# Designing a minibinder against glucose-6-phosphate isomerase

The target is glucose-6-phosphate isomerase from candidate-phyla bacteria, possibly a single domain of it: MLLKSTRTLSEMSPVLLDKNVSGSSPVYWVFSNVSKKWENMTVISPRSFGEEFPKTFGHYHTSSNSIERYKLLCGQGILLMQKRKFVDDDWSPENIERICFVELMPGDEIEISVEWGHSWSNIGTEPLITLDDWKDGHPPQDYSQIEKLGGMGYFLVNRNENATFIPNKNYKNLPTPEWLSASEFHN

The starting binder has 65 residues and three helices: MIISDEDKEKFKKFIEKILKKILEDYESTSDEEDKEDLLDLYSMFIKIKKKIGGYLKEFIDLIKD

Predicted complex (target, then binder):
Amino acid sequence: MLLKSTRTLSEMSPVLLDKNVSGSSPVYWVFSNVSKKWENMTVISPRSFGEEFPKTFGHYHTSSNSIERYKLLCGQGILLMQKRKFVDDDWSPENIERICFVELMPGDEIEISVEWGHSWSNIGTEPLITLDDWKDGHPPQDYSQIEKLGGMGYFLVNRNENATFIPNKNYKNLPTPEWLSASEFHN
Amino acid sequence: MIISDEDKEKFKKFIEKILKKILEDYESTSDEEDKEDLLDLYSMFIKIKKKIGGYLKEFIDLIKD
Repeated sequence: MLLKSTRTLSEMSPVLLDKNVSGSSPVYWVFSNVSKKWENMTVISPRSFGEEFPKTFGHYHTSSNSIERYKLLCGQGILLMQKRKFVDDDWSPENIERICFVELMPGDEIEISVEWGHSWSNIGTEPLITLDDWKDGHPPQDYSQIEKLGGMGYFLVNRNENATFIPNKNYKNLPTPEWLSASEFHN
Repeated sequence: MIISDEDKEKFKKFIEKILKKILEDYESTSDEEDKEDLLDLYSMFIKIKKKIGGYLKEFIDLIKD
């Protein structure tokens, strides 16, 4: 087991709703080599920065035909997923085919194919701890497309003690989000 | 479910393994900001260790995998 990486608040700035927000840092930590079944454990702070929930940076994977598995271990999380729109094996990051907010509770699992970009949000008051692994090897992560667009298609915010979302203006065509449980989500 | 004394001990040992890795990184860095960040992470796992029955099932399943 190894503490592989840390994301500070300043490192998150490119993907935040308010890029100059002040607040607690670090936002999250990643451990690697966690168990035989689970490669990574991500720990997301419950401490907010402005109205936006604490979150991971967001990324795509660059290889095809791989299945990523997540298990929620601790806390309350929403997984924001956005499906790339391919036209003749090409895609434009600002064009999204489908967006899902998937609510997960401790013990819930989800499988995601590589066409989905994804980001976890901690909507609770405790650390959000997730496990992840790949069925068929570990595809490279690509943060660059999410960074260029200033985040995922939506920012998840706490307003009047309710989770709500704000569209990211850098996306040209955002579908209406679907709210799902882990069991309702299908690739 | 009645959680066995063996399963409680496996949970504590797993959390202690995480805490040990955090302390190793704490001792190996000279950056005071990194040290503060690692103490914050350490305190989160201390709280989890104290919540026997809250998250124990999910952590036990992880250990058995």

The site combines nonpolar strand residues of the target, including W29, F31, V43, L73 and I129, with loops carrying R47 and E126. All structures and outcomes here are predicted by a model, not measured in an experiment. Each trial mutates the binder and is compared with the baseline, the best design so far.

## Trial 1

What does L41S do in helix 2, where the leucine rests against the target's W29, F31 and V43? The variant is predicted to bind much more weakly, and its position on the target becomes uncertain. Small, polar serine probably leaves this hydrophobic patch uncovered.

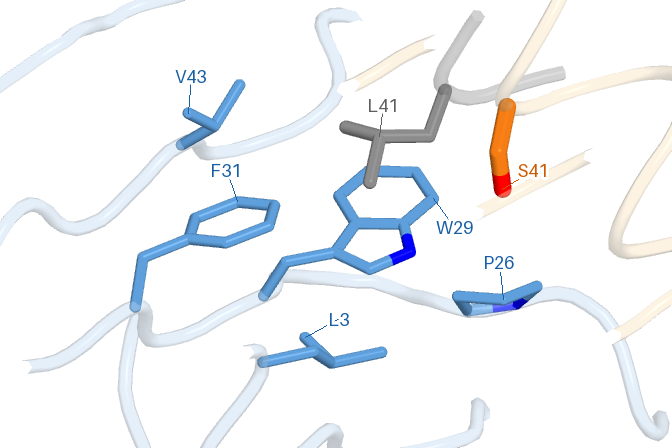
L41S beside target W29, F31 and V43, with the old side chain gray, the new one orange and target residues blue. Only one of the repeated predictions is pictured each time, with dashes for its possible hydrogen bonds; the text goes by what most predictions agree on, which may be fewer bonds.

## Trial 2

How do D25K, D37V, K51Q and I63V fare together? The binder's D25 grazes target L3, D37 touches target P26, K51 forms a salt bridge with target E126, and I63 has no steady partner. Predicted binding is weaker, with no reliable placement, and no single mutation can be blamed.

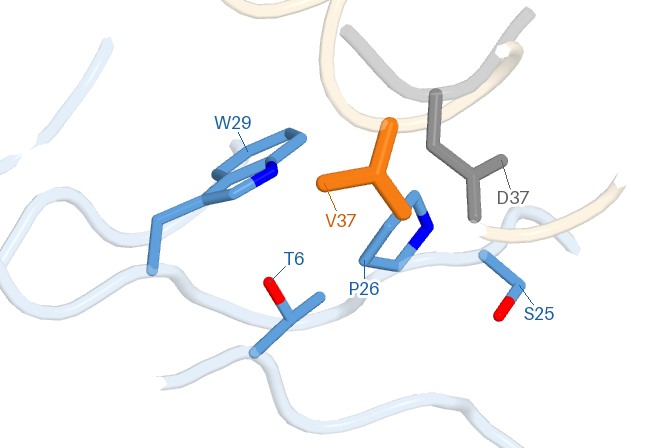
D37V overlaid on the baseline pose, near target T6, P26 and W29.

## Trial 3

In helix 3, Y55 lies against the target's C74 and hydrogen-bonds to its E126, so what follows from Y55N? The design is predicted to bind more weakly and has no dependable pose. Asparagine can form hydrogen bonds, but it may be too short to reproduce these contacts.

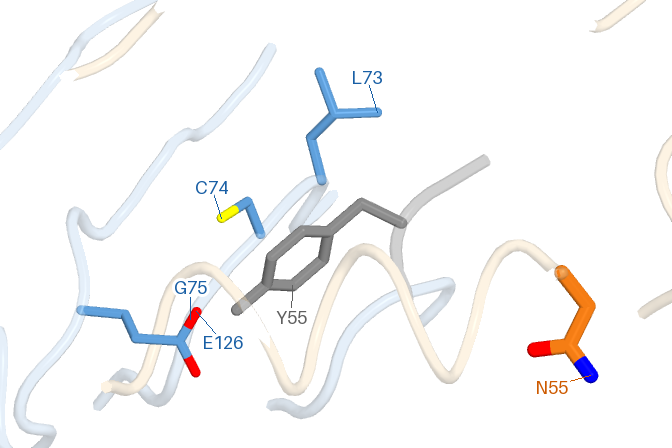
Y55N overlaid on the baseline pose, near target C74 and E126.

## Trial 4

What about K51R, E58A and L62R? The original residues meet, respectively, the target's E126, its L73 and P106, and its V34, W38 and L131. The model expects weaker binding and cannot place the variant confidently. Arginine among the nonpolar neighbors of binder position 62 is one plausible cause, though untested alone.

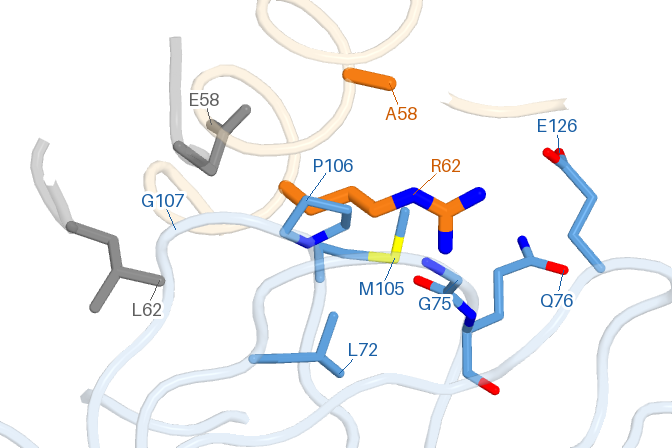
L62R and E58A overlaid on the baseline pose, with target L72, P106 and G107.

## Trial 5

What comes of D25S, D37Y, Y55R and F59M? In the baseline, these positions reach the target's L3, P26, C74 and E126, and L73, in that order. The combination is predicted to bind far more weakly, without a settled pose. Removing two aromatic rings from helix 3 may contribute, but the effects cannot be separated.

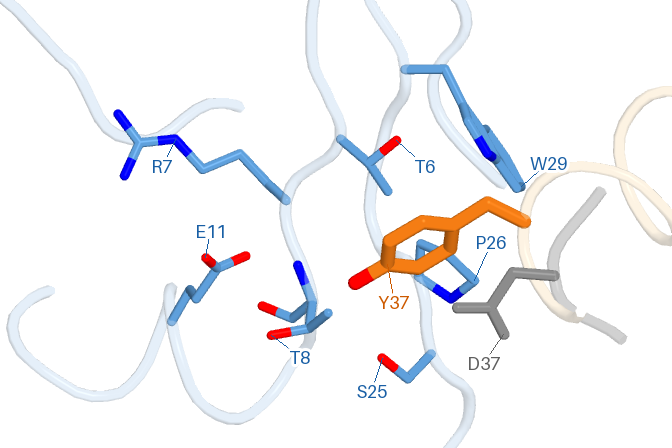
D37Y overlaid on the baseline pose, near target T6, P26 and W29.

## Trial 6

Does F14I matter in helix 1, where the phenylalanine touches the target's M1? Binding is predicted to weaken, and the arrangement becomes uncertain. Isoleucine is also hydrophobic, which suggests that the ring's size or shape counts here.

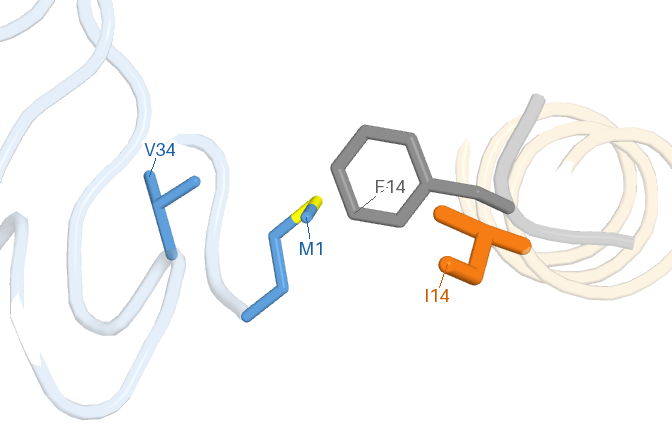
F14I overlaid on the baseline pose, beside target M1 and V34.

## Trial 7

How does the binder respond to D37V, I52P and L62I? Its D37 touches target P26, its loop residue I52 has no steady contact, and its L62 meets target V34, W38 and L131. This design is predicted to bind more tightly and becomes the baseline.

The binder's V37 now reaches target T6, P26 and W29, while P52 makes no steady contact and I62 keeps only target L131. Binder E33 gains target S24, and the bridge from binder K51 to target E126 disappears. Valine may suit the proline and tryptophan rings better than aspartate does, but it also appeared in trial 2, so it cannot take the credit alone.

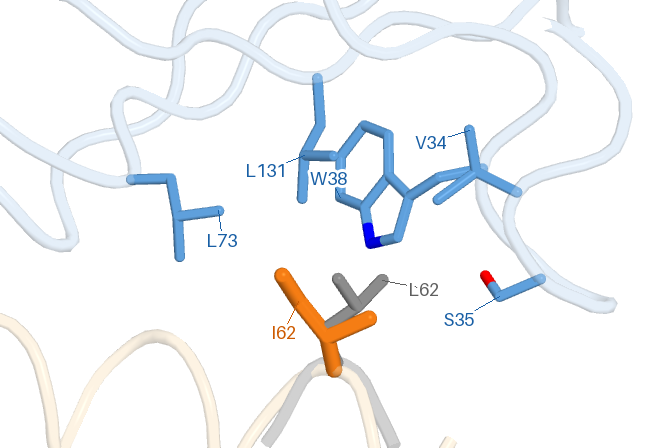
L62I among target V34, W38 and L131.

## Trial 8

What happens when helix 2 takes D40A, L41A, F45Y and I48V? Its D40 bridges to target R47 and touches target P26 and W29. Its L41 covers target L3, W29, F31 and V43, F45 meets target M41, V43 and I129, and I48 brushes target I129.

Predicted binding is much weaker, with no trustworthy pose. Lost charge pairing, reduced bulk and a new hydroxyl among nonpolar residues could each contribute.

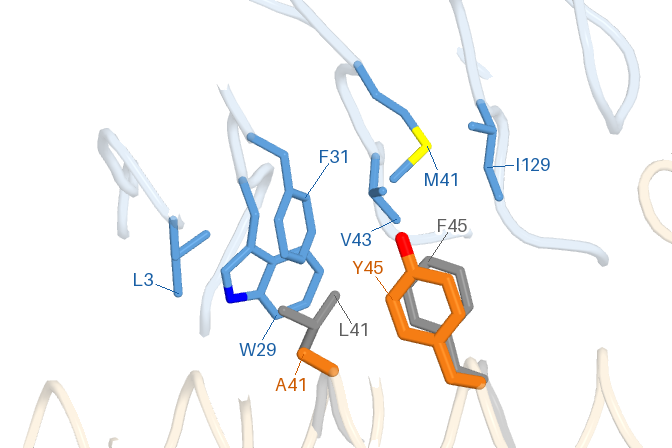
F45Y and L41A overlaid on the baseline pose, with target W29, F31, M41, V43 and I129.

## Trial 9

How does L41S behave in this baseline, where the leucine contacts the target's L3, W29, F31 and V43? It is predicted to bind much more weakly, and placement is again unreliable. The mutations carried from trial 7 apparently cannot make up for the lost hydrophobic contact.

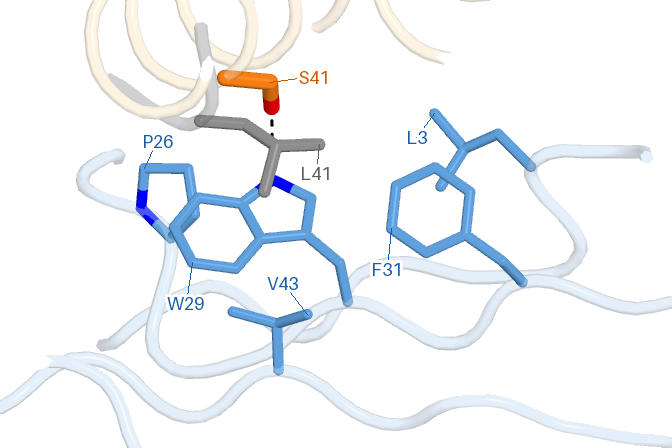
L41S near target L3, W29, F31 and V43.

## Trial 10

What is the effect of F59A, at a helix 3 residue that leans on the target's L73? The model predicts far weaker binding and no clear pose. Alanine probably leaves a gap against that leucine, and the ring may also have supported the binder's fold.

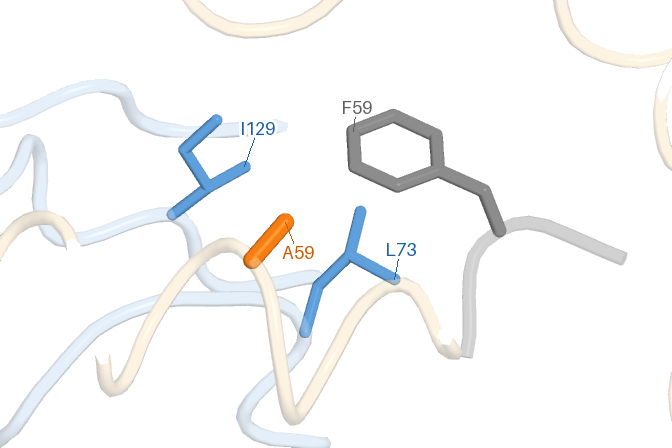
F59A overlaid on the baseline pose, near target L73 and I129.

## Trial 11

The binder's D61 forms a salt bridge with the target's K71, so how does D61F fare? It is predicted to bind much more weakly, with its placement in doubt. Phenylalanine cannot pair with the lysine's charge, which likely explains the loss.

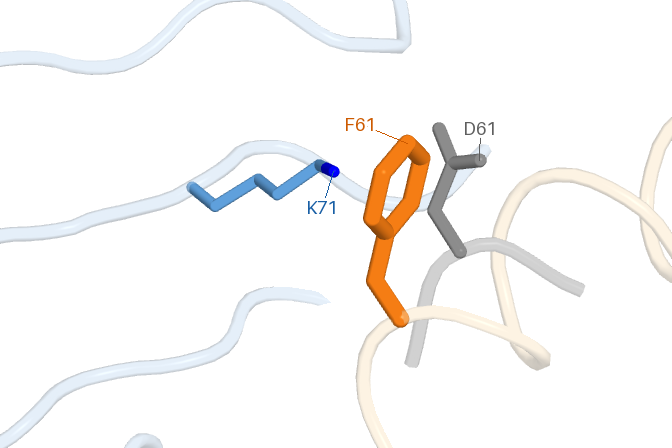
D61F beside target K71.

## Trial 12

What do K21L, M44F, K47Y and E58D do together? The binder's K21 touches target L2, M44 meets target W29, S45 and P127, K47 has no steady partner, and E58 lies against target L73 and P106. The variant is predicted to bind more tightly, and all four mutations enter the baseline.

The binder's F44 now sits against target P127 and I129, and binder F14 and I62 both gain target V34. Binder L21 only grazes target L3 and F31, D58 brushes target L73 and C74, and Y47 has no steady contact. Added nonpolar surface may help, but no mutation is isolated.

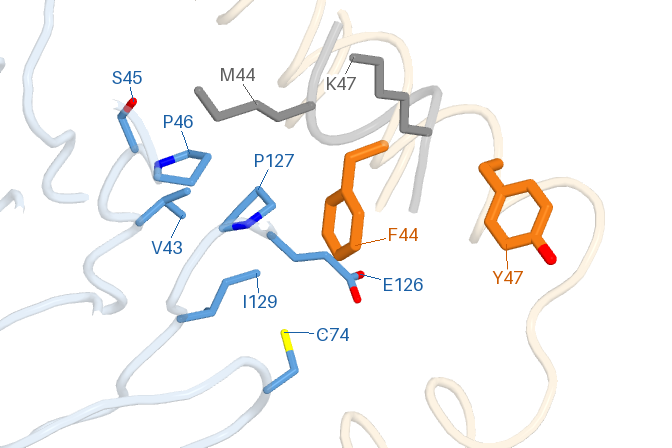
M44F and K47Y near target S45, E126, P127 and I129.

## Trial 13

What follows from L21V, E33Q and D65H? The binder's L21 lightly touches target L3 and F31, and E33 now lacks a steady partner. Its terminal D65 nestles against the target's loop, hydrogen-bonding to S35 and the backbone of K36 and K37.

Binding is predicted to be far weaker, and no pose is convincing. Histidine may disrupt those hydrogen bonds, although the other mutations could share the blame.

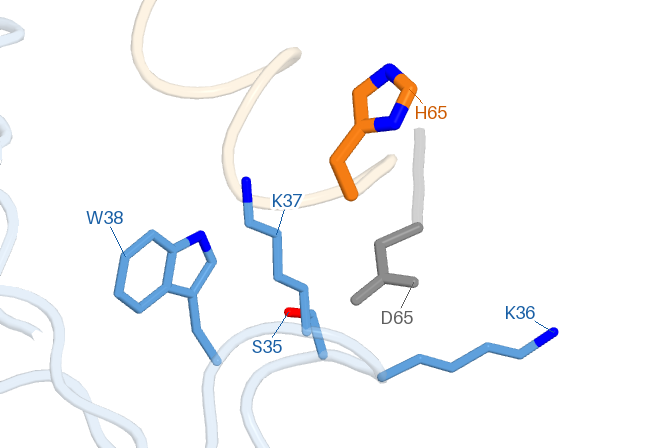
D65H overlaid on the baseline pose, beside target S35, K36 and K37.

## Trial 14

How does Y55I fare, given the tyrosine's contact with target C74 and hydrogen bond to target E126? The design is predicted to bind much more weakly and cannot be placed reliably. Isoleucine has neither ring nor hydroxyl, so hydrophobicity alone seems insufficient.

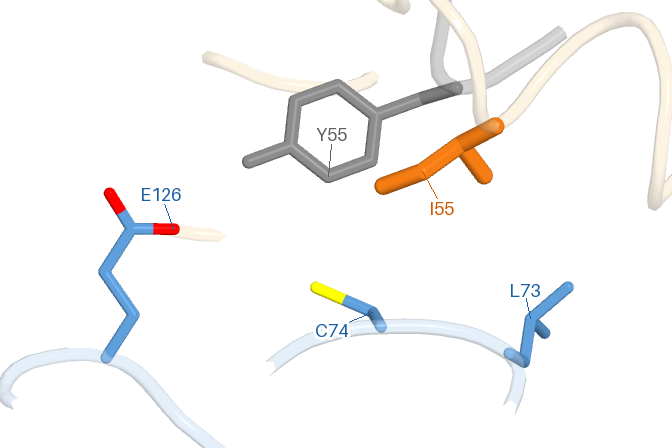
Y55I near target L73, C74 and E126.

## Trial 15

What does D58Y change in helix 3, where the aspartate only skims the target's L73 and C74? The variant is predicted to bind much more tightly and becomes the baseline.

The new tyrosine lies against target L73, P106 and G107. Binder F44 gains target C74 and binder Y55 adds packing against target E126, while binder F45 loses target V43. A broad ring probably covers this largely nonpolar surface better than the acidic side chains that preceded it.

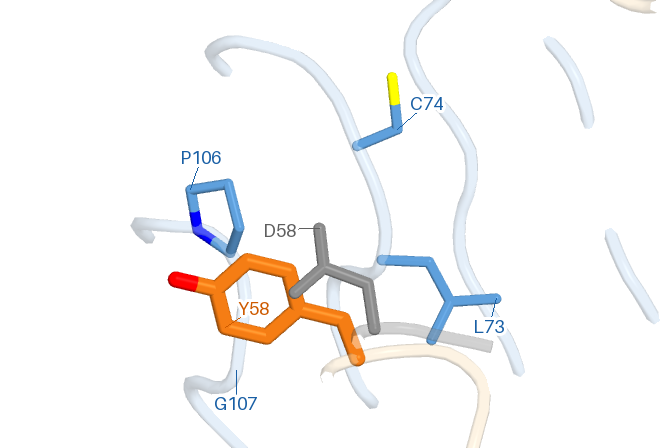
D58Y among target L73, C74, P106 and G107.

## Trial 16

What happens with Y55F, which removes just the hydroxyl from a residue touching target C74 and hydrogen-bonded to target E126? Predicted binding is much weaker.

The ring keeps target C74 but loses target E126, and the salt bridge between binder E36 and target R47 also disappears. Together with the other substitutions here, this suggests that the position needs a hydroxyl held at the reach of a tyrosine ring.

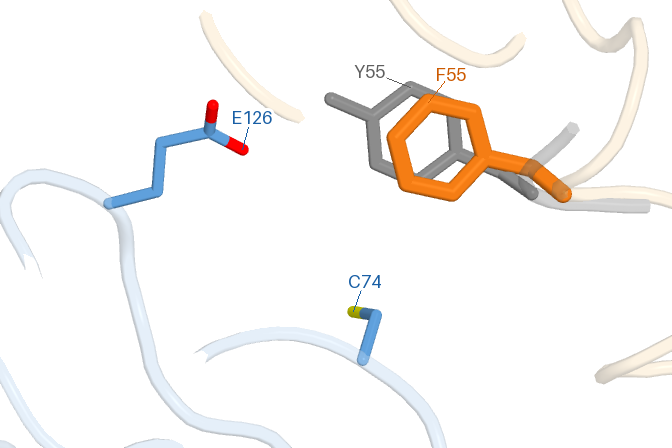
Y55F beside target C74 and E126.

## Trial 17

With the binder's L41 now against the target's W29, V43 and P127, what does L41S do? It is predicted to bind far more weakly.

Serine retains only target W29. Binder F45 regains target V43, but binder D34 loses target P26, and binder V37 loses target P26 and W29. The leucine seems to help seat the neighboring stretch of helix 2.

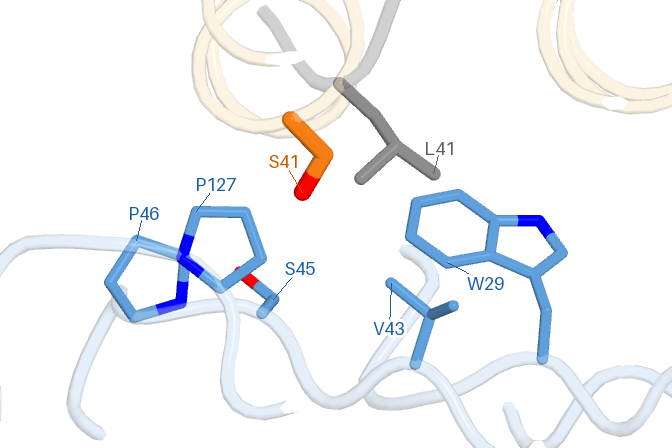
L41S near target W29, V43 and P127.

## What this target wants

The best design comes from trial 15: MIISDEDKEKFKKFIEKILKLILEDYESTSDEEDKEVLLDLYSFFIYIKKKPGGYLKYFIDIIKD

It carries K21L, D37V, M44F, K47Y, I52P, E58Y and L62I. It is predicted to bind much more tightly than the start, with a confidently modelled interface.

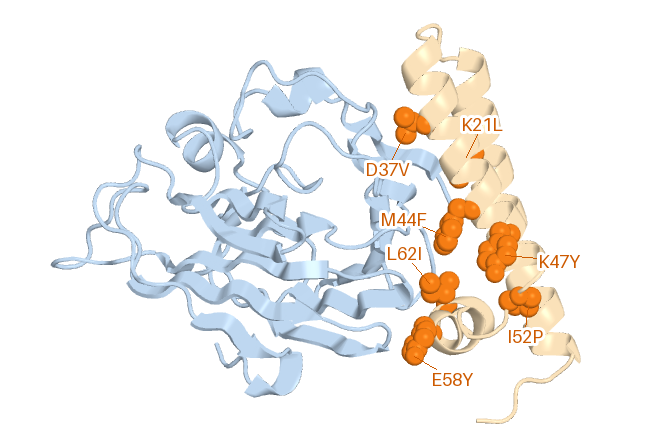
The final complex, with the target pale blue, the binder pale orange and side chains that differ from the start as orange spheres.

The predictions favor a hydrophobic center, with binder L41 against target W29 and V43, and aromatic rings nearby: F14 at target M1, F59 at target L73, and Y58 across target L73, P106 and G107. They also favor two polar anchors, binder Y55 hydrogen-bonded to target E126 and binder D61 paired with target K71. Single mutations support each of these choices.

The evidence is less direct for the binder's nonpolar V37, F44, F45 and I62, its acidic E36 and D40 at target R47, and its D65 at the target's S35–K37 loop. The predictions argue against shrinking the binder's L41 or F59, removing the ring of F14, losing the hydroxyl of Y55, or replacing the charge of D61 with a nonpolar ring.